The target is a protein from Nitrososphaerota that contains a ParE-like toxin domain, of the kind found in type II toxin-antitoxin systems. The binder, a 125-residue nanobody, meets it along a strand near the N-terminus, the start of the following helix and neighbouring strands.

Target sequence: MWQIERTRLFATSYRKLSSELQKKTDDAILTLAKSESPTDLGILKKGKFKGYLAYELGRSYRLIYKVINQQKIILLIVVGDHKSVYGKD

Starting nanobody: QVQLVESGGGLVQTGGSLRLSCAASGRTDDRMSVGWFRQAPGKEREFVSSIFGILGTTFYANSVKGRFTISRDNAKNTVYLQMNSLKAEDTAVYYCAARVYDLDPSGRVIAEAYWGQGTQVTVSS

The predicted pose of the binder on its target:
């Protein structure tokens, strides 16, 4: 099982979510932690978020994370809708 | 900014018990990773126990396994270390620490550690 850590940005963004989305995020975190290859569960990002992975949380919401293989850590970066995650508008 | 305050230290006889608390304040978030470390006079600070990540996975140094138990109360932003069957070798100043991750302006991950001021545990026969 992978160890889950988070950034301050994740903590702040998570608190802004509805309780429904928080539950979906918690379920996603568990799925990532139990996976043999959490890199395969996300879409590799380009541009501003190059090197990060995006896990879809339904229609418009994303969990952005990074895998640190050497320490077996999944680092949660930010969660939210497209505008909140990638920037304004 | 995270502030950590330890409490619960004191003088106890060999075989006794103490419960340490690490209360977090400031920019506190649910499921914060917290570790306990200790330092005896003239020795390097050593790892004791941690509760790691959102899932709350626990780790223990071999010297304390079976005697110490770490737990977390997220509603109170407090981590506890229950220390049983205390030995003279457990005498030390005990520190709690939290690790906080941030991003620099270029989007690289950085980690910062925050330390409490420490609480003295003295085990006498």
């Amino acid at each position: 099982m992978w160890q889950i850590e988070r950034t301050r940005l994740f903590a702040t963004s998570y608190r802004k979510l509805s309780s429904e989305l928080q539950k979906k995020t918690d379920d996603a975190i568990l799925t990532l932690a139990k996976s043999e290859s959490p890199t395969d569960l996300g879409i590799l990002k380009k541009g501003k978020f190059k090197g990060y992975l995006a896990y879809e949380l339904g229609r418009s919401y994303r969990l952005i994370y990074k895998v640190i293989n050497q320490q077996k850590i999944i680092l949660l970066i930010v969660v939210g809708d497209h505008k909140s995650v990638y920037g304004k508008d | 900014q995270v502030q950590l305050v330890e409490s619960g230290g004191g003088l106890v006889q060999t075989g006794g018990s103490l419960r340490l608390s690490c209360a977090a304040s400031g920019r506190t978030d649910d499921r914060m990773s917290v570790g306990w470390f200790r330092q005896a006079p003239g020795k390097e600070r050593e790892f004791v126990s941690s509760i790691f990540g959102i899932l709350g996975t626990t780790f223990y140094a071999n010297s304390v396994k079976g005697r110490f138990t770490i737990s977390r109360d997220n509603a109170k932003n407090t981590v506890y270390l229950q220390m049983n069957s205390l030995k003279a070798e457990d005498t030390a100043v005990y520190y709690c620490a939290a690790r906080v991750y941030d991003l620099d302006p270029s989007g690289r991950v950085i980690a910062e550690a925050y330390w409490g001021q420490g609480t003295q545990v003295t085990v006498s026969s």

Residues are numbered sequentially along each chain, not by an antibody scheme. All structures and outcomes here are computed predictions, with no experimental confirmation.

Initially, the binder's CDR1 faces target E5, R6 and R8, and CDR2 lies along Q3, I4 and R6. CDR3 reaches from target E5 through R8 across to Y52, L75 and I77. Mutations are always in the binder, and each candidate is made from and compared with the current lead, beginning with the starting design.

## Candidate 1

R31->I + A113->Y leaves predicted affinity about the same. R31 in CDR1 only grazes target Y14, and A113 in CDR3 has no stable contact. The candidate cannot be placed reliably on the target, so its contacts are unknown, and it is not kept.

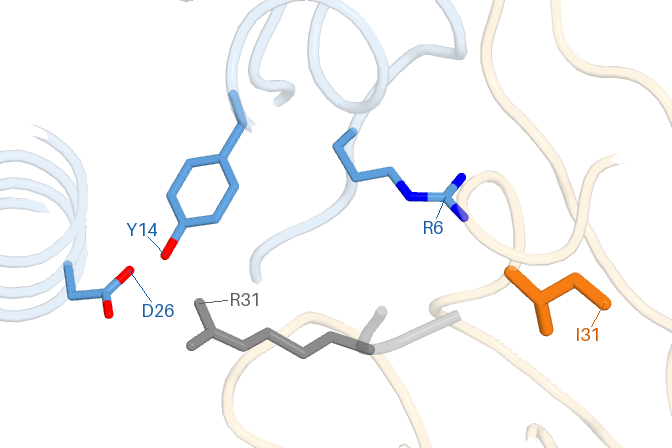
R31->I near target R6, Y14 and D26, with the variant overlaid on the earlier pose (old side chain gray, new one orange, target residues blue). These views use one predicted model apiece and draw its polar contacts as dashes; the text counts only contacts that most of the models share.

## Candidate 2

With R31->H, predicted affinity is essentially unchanged. Histidine rests against target R6 instead of brushing Y14, but the new contact brings no evident benefit. The starting design remains the current lead.

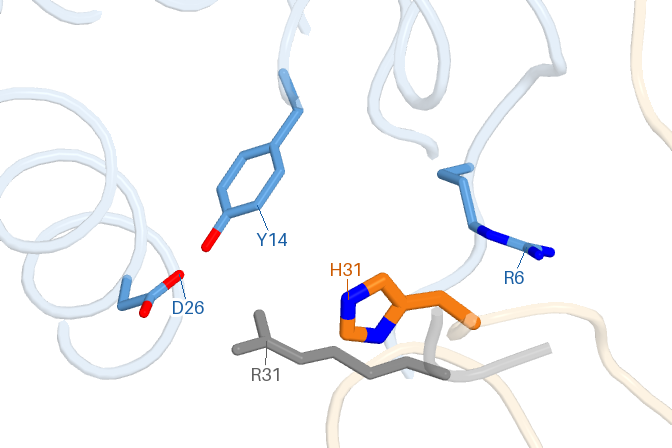
R31->H with target R6, Y14 and D26.

## Candidate 3

T57->I in CDR2 makes little difference to predicted affinity and is not adopted. Threonine lies against target Q3. Isoleucine keeps the branched shape without the hydroxyl, but the pose is too uncertain to show what it touches.

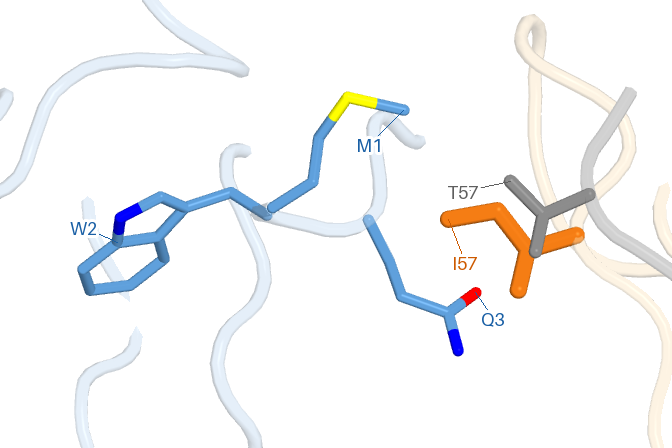
T57->I with target M1, W2 and Q3.

## Candidate 4

R31->I alone gives lower predicted affinity. The marginal contact of arginine with target Y14 does not explain this, and the variant has no dependable pose. Comparison with candidate 1 hints that A113->Y offsets the loss, by an unknown route.

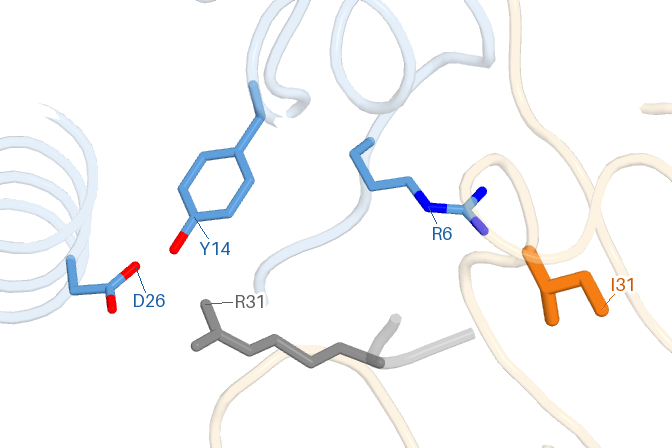
R31->I overlaid on the earlier pose, with target R6, Y14 and D26.

## Candidate 5

For R99->G + V100->N in CDR3, predicted affinity is lower. R99 has no persistent target contact, V100 only skims target R8, and the new binding geometry is unresolved. These residues may help shape the loop, although their effects cannot be separated.

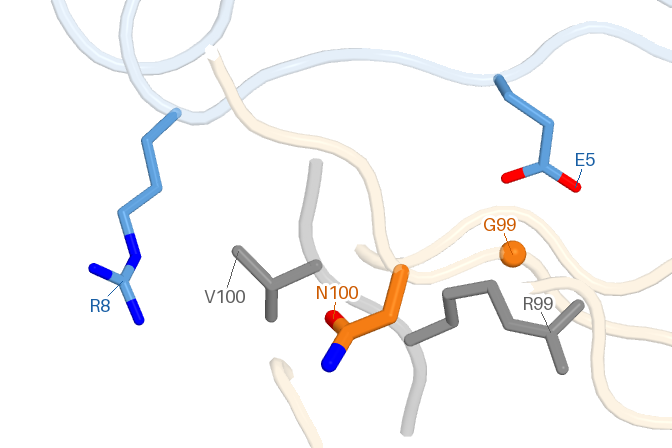
R99->G + V100->N with target E5 and R8.

## Candidate 6

R27->Y + F52->D yields higher predicted affinity and becomes the current lead. In CDR1, R27 holds a positive charge against target R8, whereas tyrosine is neutral and hydrogen bonds to target R6. In CDR2, position 52 stays at the fringe, moving from light contact with target Q3 and E5 to Q3 and I4.

Binder R31 gains a backbone hydrogen bond to target R6 and binder L55 reaches target I29, while binder I54 loses its backbone bond to target I4. Relief of charge repulsion is a plausible cause of the gain, but neither mutation is tested alone.

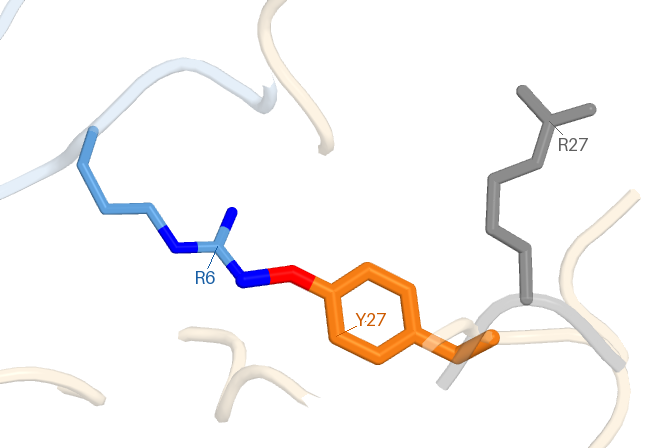
R27->Y with target R6, the old binder overlaid on the new pose.

## Candidate 7

Predicted affinity is much lower with S33->N + Y101->Q. S33 in CDR1 hydrogen bonds to target E5. Y101 in CDR3 lies against target E5, T7 and L75 while its backbone pairs with that of R8. No reliable pose emerges, so either disruption could be responsible.

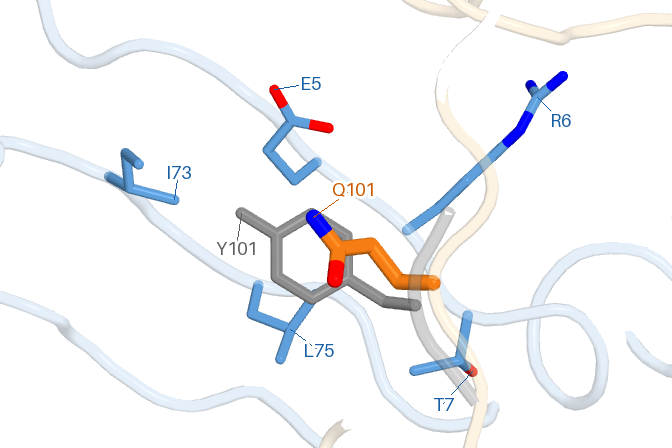
Y101->Q with target E5, R6, T7, I73 and L75.

## Candidate 8

Y101->I results in lower predicted affinity, and the variant's placement is uncertain. Isoleucine is hydrophobic but lacks a broad, flat ring, which suggests that hydrophobicity alone is insufficient to cover target E5, T7 and L75.

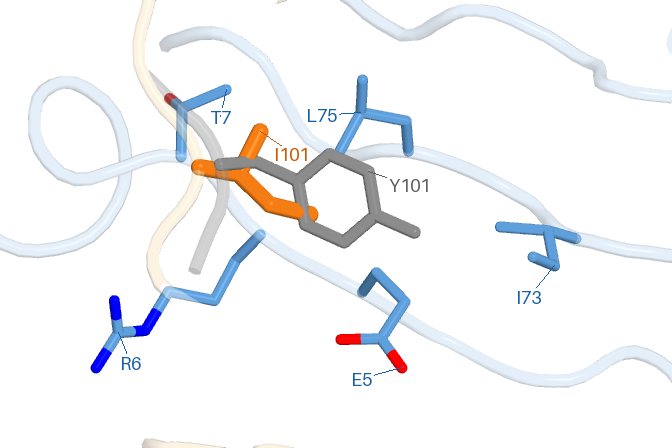
Y101->I with target E5, R6, T7, I73 and L75.

## Candidate 9

D52->M + Y101->D gives far lower predicted affinity. The peripheral D52 only brushes target Q3 and I4, whereas aspartate at 101 would remove the ring and bring a negative charge near target E5. That is the likelier cause, though there is no trustworthy pose to confirm it.

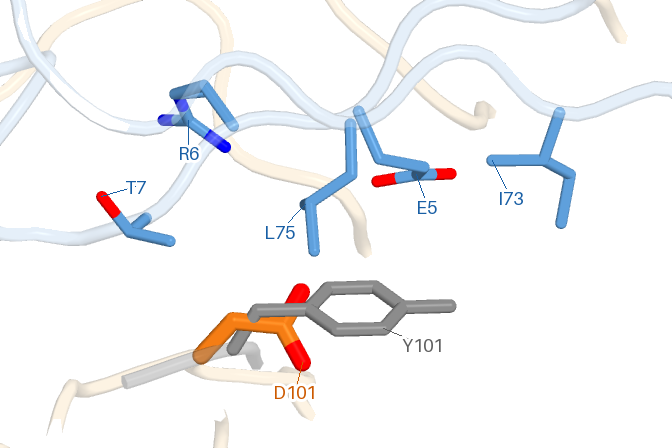
Y101->D with target E5, R6, T7, I73 and L75.

## Candidate 10

With Y101->N, predicted affinity is lower. Asparagine keeps the backbone bond to target R8 and the contacts with T7 and L75, and it hydrogen bonds to the R6 backbone, but it no longer covers E5. Binder D52, F59 and L103 gain contacts with target I4, M1 and T7, respectively. These additions apparently do not compensate for the ring.

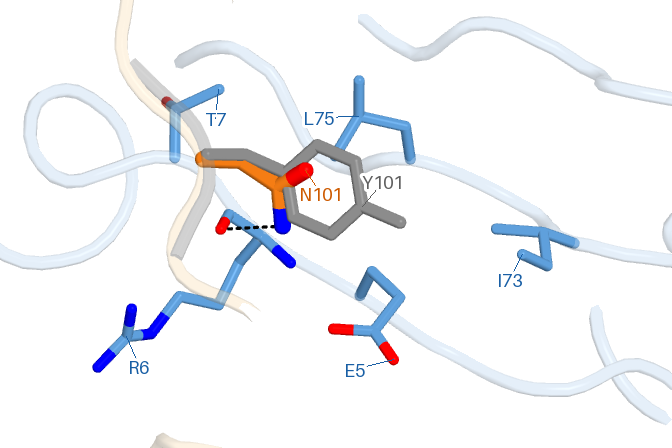
Y101->N with target E5, R6, T7, I73 and L75.

## Candidate 11

Y27->L has no clear effect on predicted affinity, so Y27 stays. Leucine makes no lasting target contact, and target R6 loses its hydrogen bonds to the tyrosine and to the backbone of binder R31. Those bonds thus seem dispensable, and the gain in candidate 6 may owe more to removing the arginine or to F52->D.

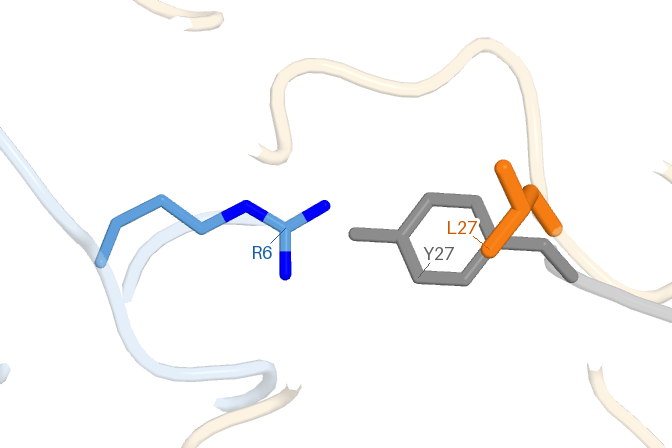
Y27->L with target R6.

## Candidate 12

Y27->F + S33->N has lower predicted affinity. Phenylalanine loses the bond to target R6, while asparagine still bonds to target E5 and also reaches the I4 backbone. Binder T28 gains a backbone hydrogen bond to target R15, and binder R31 and E112 form salt bridges with target D26 and R8, but binder I54 comes off target I4.

Since leucine is tolerated at 27, the larger residue at 33 may be displacing the neighbouring loops. The paired mutations leave this unproven.

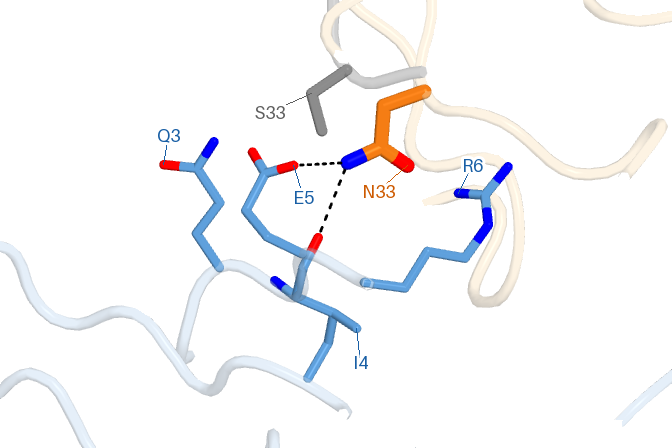
S33->N with target Q3, I4, E5 and R6.

## Candidate 13

Predicted affinity is far lower for L103->G in CDR3, and no dependable pose is found. Leucine sits against target I77. Glycine removes this hydrophobic contact and probably makes the loop more flexible as well.

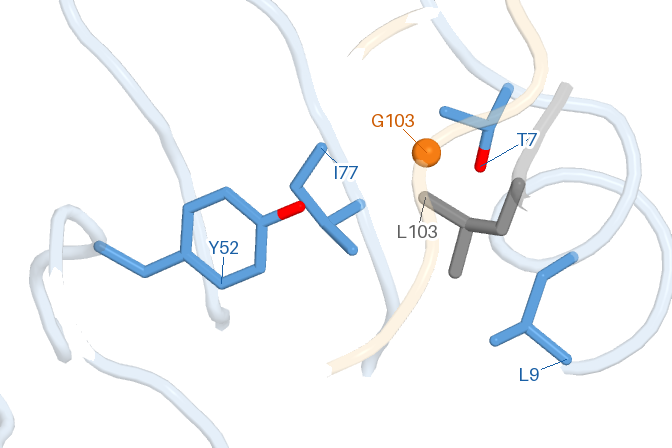
L103->G with target T7, L9, Y52 and I77.

## Candidate 14

Y101->L + L103->E produces lower predicted affinity. Leucine at 101 retains target E5 and L75 but loses T7 and the backbone bond to R8. Glutamate at 103 still touches target I77, lies against and hydrogen bonds to Y52, and forms a salt bridge with K66.

Binder R99 also pairs with target E5, the backbone of binder G107 bonds to target K66, and binder V109 meets target I68. Losing Y101 may outweigh all of this, so the value of E103 alone is unknown.

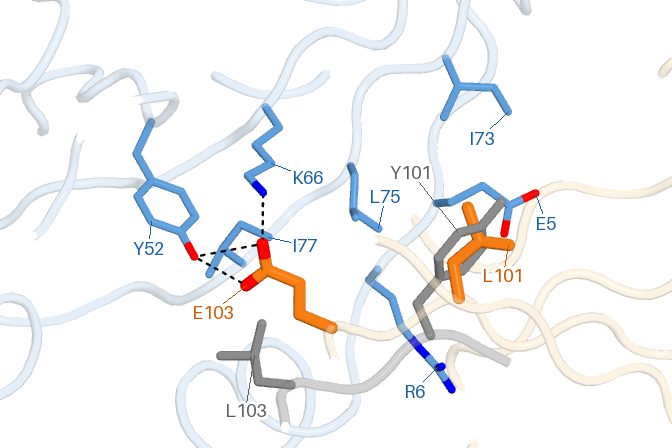
Y101->L + L103->E with target E5, R6, Y52, K66, I73, L75 and I77.

## Candidate 15

For R31->D + M32->L in CDR1, predicted affinity is higher, making this the current lead. Position 31 trades a backbone hydrogen bond to target R6 for a salt bridge with it. Position 32 loses its faint contact with R6, and binder F59 picks up target W2.

Reversing the charge beside an arginine is a plausible explanation, and it fits the lack of benefit from histidine or isoleucine at 31. A contribution from L32 cannot be excluded.

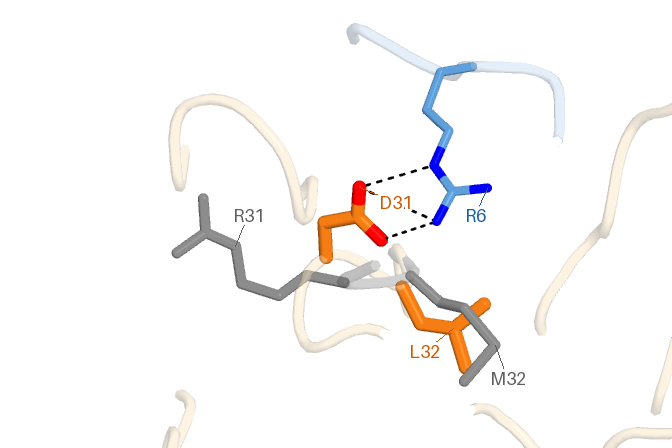
R31->D + M32->L with target R6.

## Candidate 16

Y101->S gives much lower predicted affinity, with no well-defined binding geometry. Serine keeps a hydroxyl but is probably far too small to span target E5, T7 and L75.

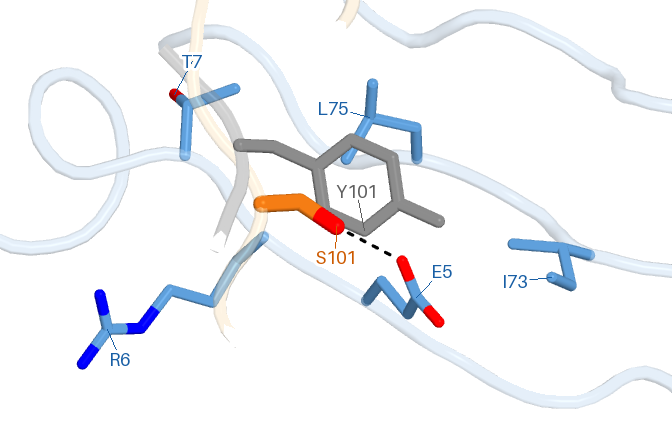
Y101->S with target E5, R6, T7, I73 and L75.

## Candidate 17

With Y27->M + L103->G, predicted affinity is much lower and the pose is unresolved. The mutations remove the tyrosine that bonds to target R6 and the leucine that covers target I77. L103->G caused a large loss alone in candidate 13, so it could account for this one.

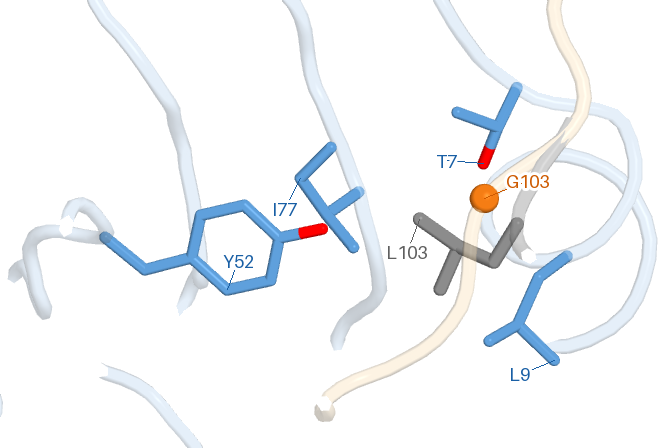
L103->G with target T7, L9, Y52 and I77.

## Candidate 18

Y101->V leads to far lower predicted affinity, and the variant cannot be positioned with confidence. Valine is shorter than isoleucine and presumably covers even less of the surface formed by target E5, T7 and L75.

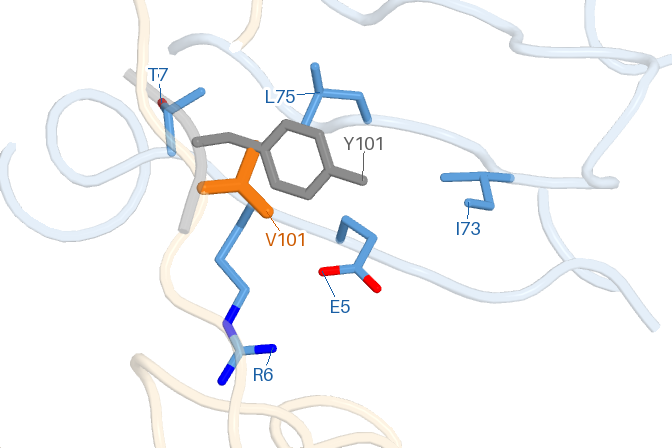
Y101->V with target E5, R6, T7, I73 and L75.

## Candidate 19

Predicted affinity is higher with G107->N in CDR3, which becomes the current lead. The backbone hydrogen bond to target Y52 persists, and the new side chain bonds to the backbone of target K48 and rests against F49. Binder F59 loses target W2. The gain probably comes from extending the interface to this target loop while preserving the existing bond.

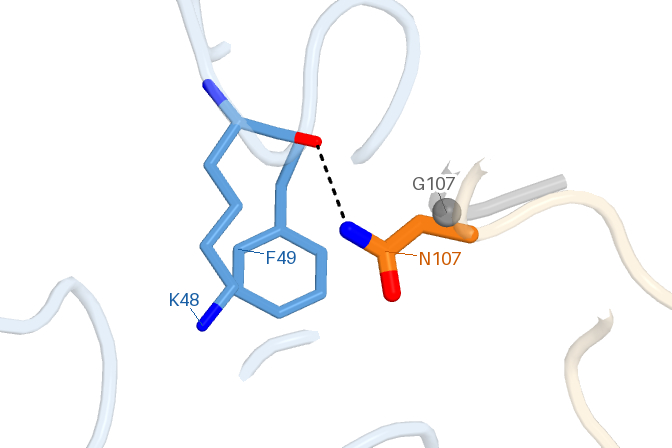
G107->N with target K48 and F49.

## Final design and site preferences

Candidate 19 is the best design, carrying R27->Y + R31->D + M32->L + F52->D + G107->N. Its predicted affinity is much higher than that of the starting nanobody, and the modelled interface is of moderate confidence.

Final sequence: QVQLVESGGGLVQTGGSLRLSCAASGYTDDDLSVGWFRQAPGKEREFVSSIDGILGTTFYANSVKGRFTISRDNAKNTVYLQMNSLKAEDTAVYYCAARVYDLDPSNRVIAEAYWGQGTQVTVSS

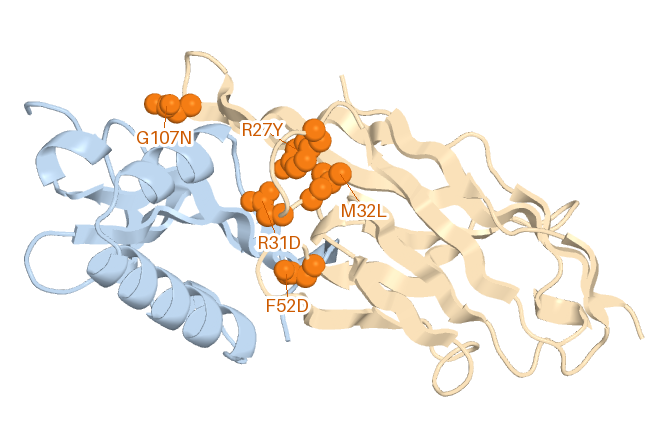
The final complex, with the target pale blue, the binder pale orange and side chains that differ from the start as orange spheres.

The predictions favor a CDR3 with tyrosine at 101, covering target E5, T7 and L75 and pairing its backbone with R8. Every replacement tried lowers predicted affinity, although no other aromatic residue is tested. Leucine at 103 covers target T7 and I77, and asparagine at 107 links to target K48, F49 and Y52.

Opposite the target's arginines, the predictions favor acidic or neutral side chains. Binder D29 pairs with target R6 and R15, binder D31 with R6, and binder D102 with R8, while position 27 accepts tyrosine or leucine. Along the target's first strand, binder S33 bonds to E5, binder D52 bonds to the I4 backbone, and the hydrophobic binder residues I54 and L55 cover I4. Of these contacts, those of D29, D102, I54 and L55 are not probed by mutation.

The changes to avoid are a smaller side chain at 101, glycine at 103 and, more tentatively, positive charge near target R6 and R8, a larger residue at 33 or altering R99 and V100 together. Added polar contacts do not raise predicted affinity in the candidates that give up established packing.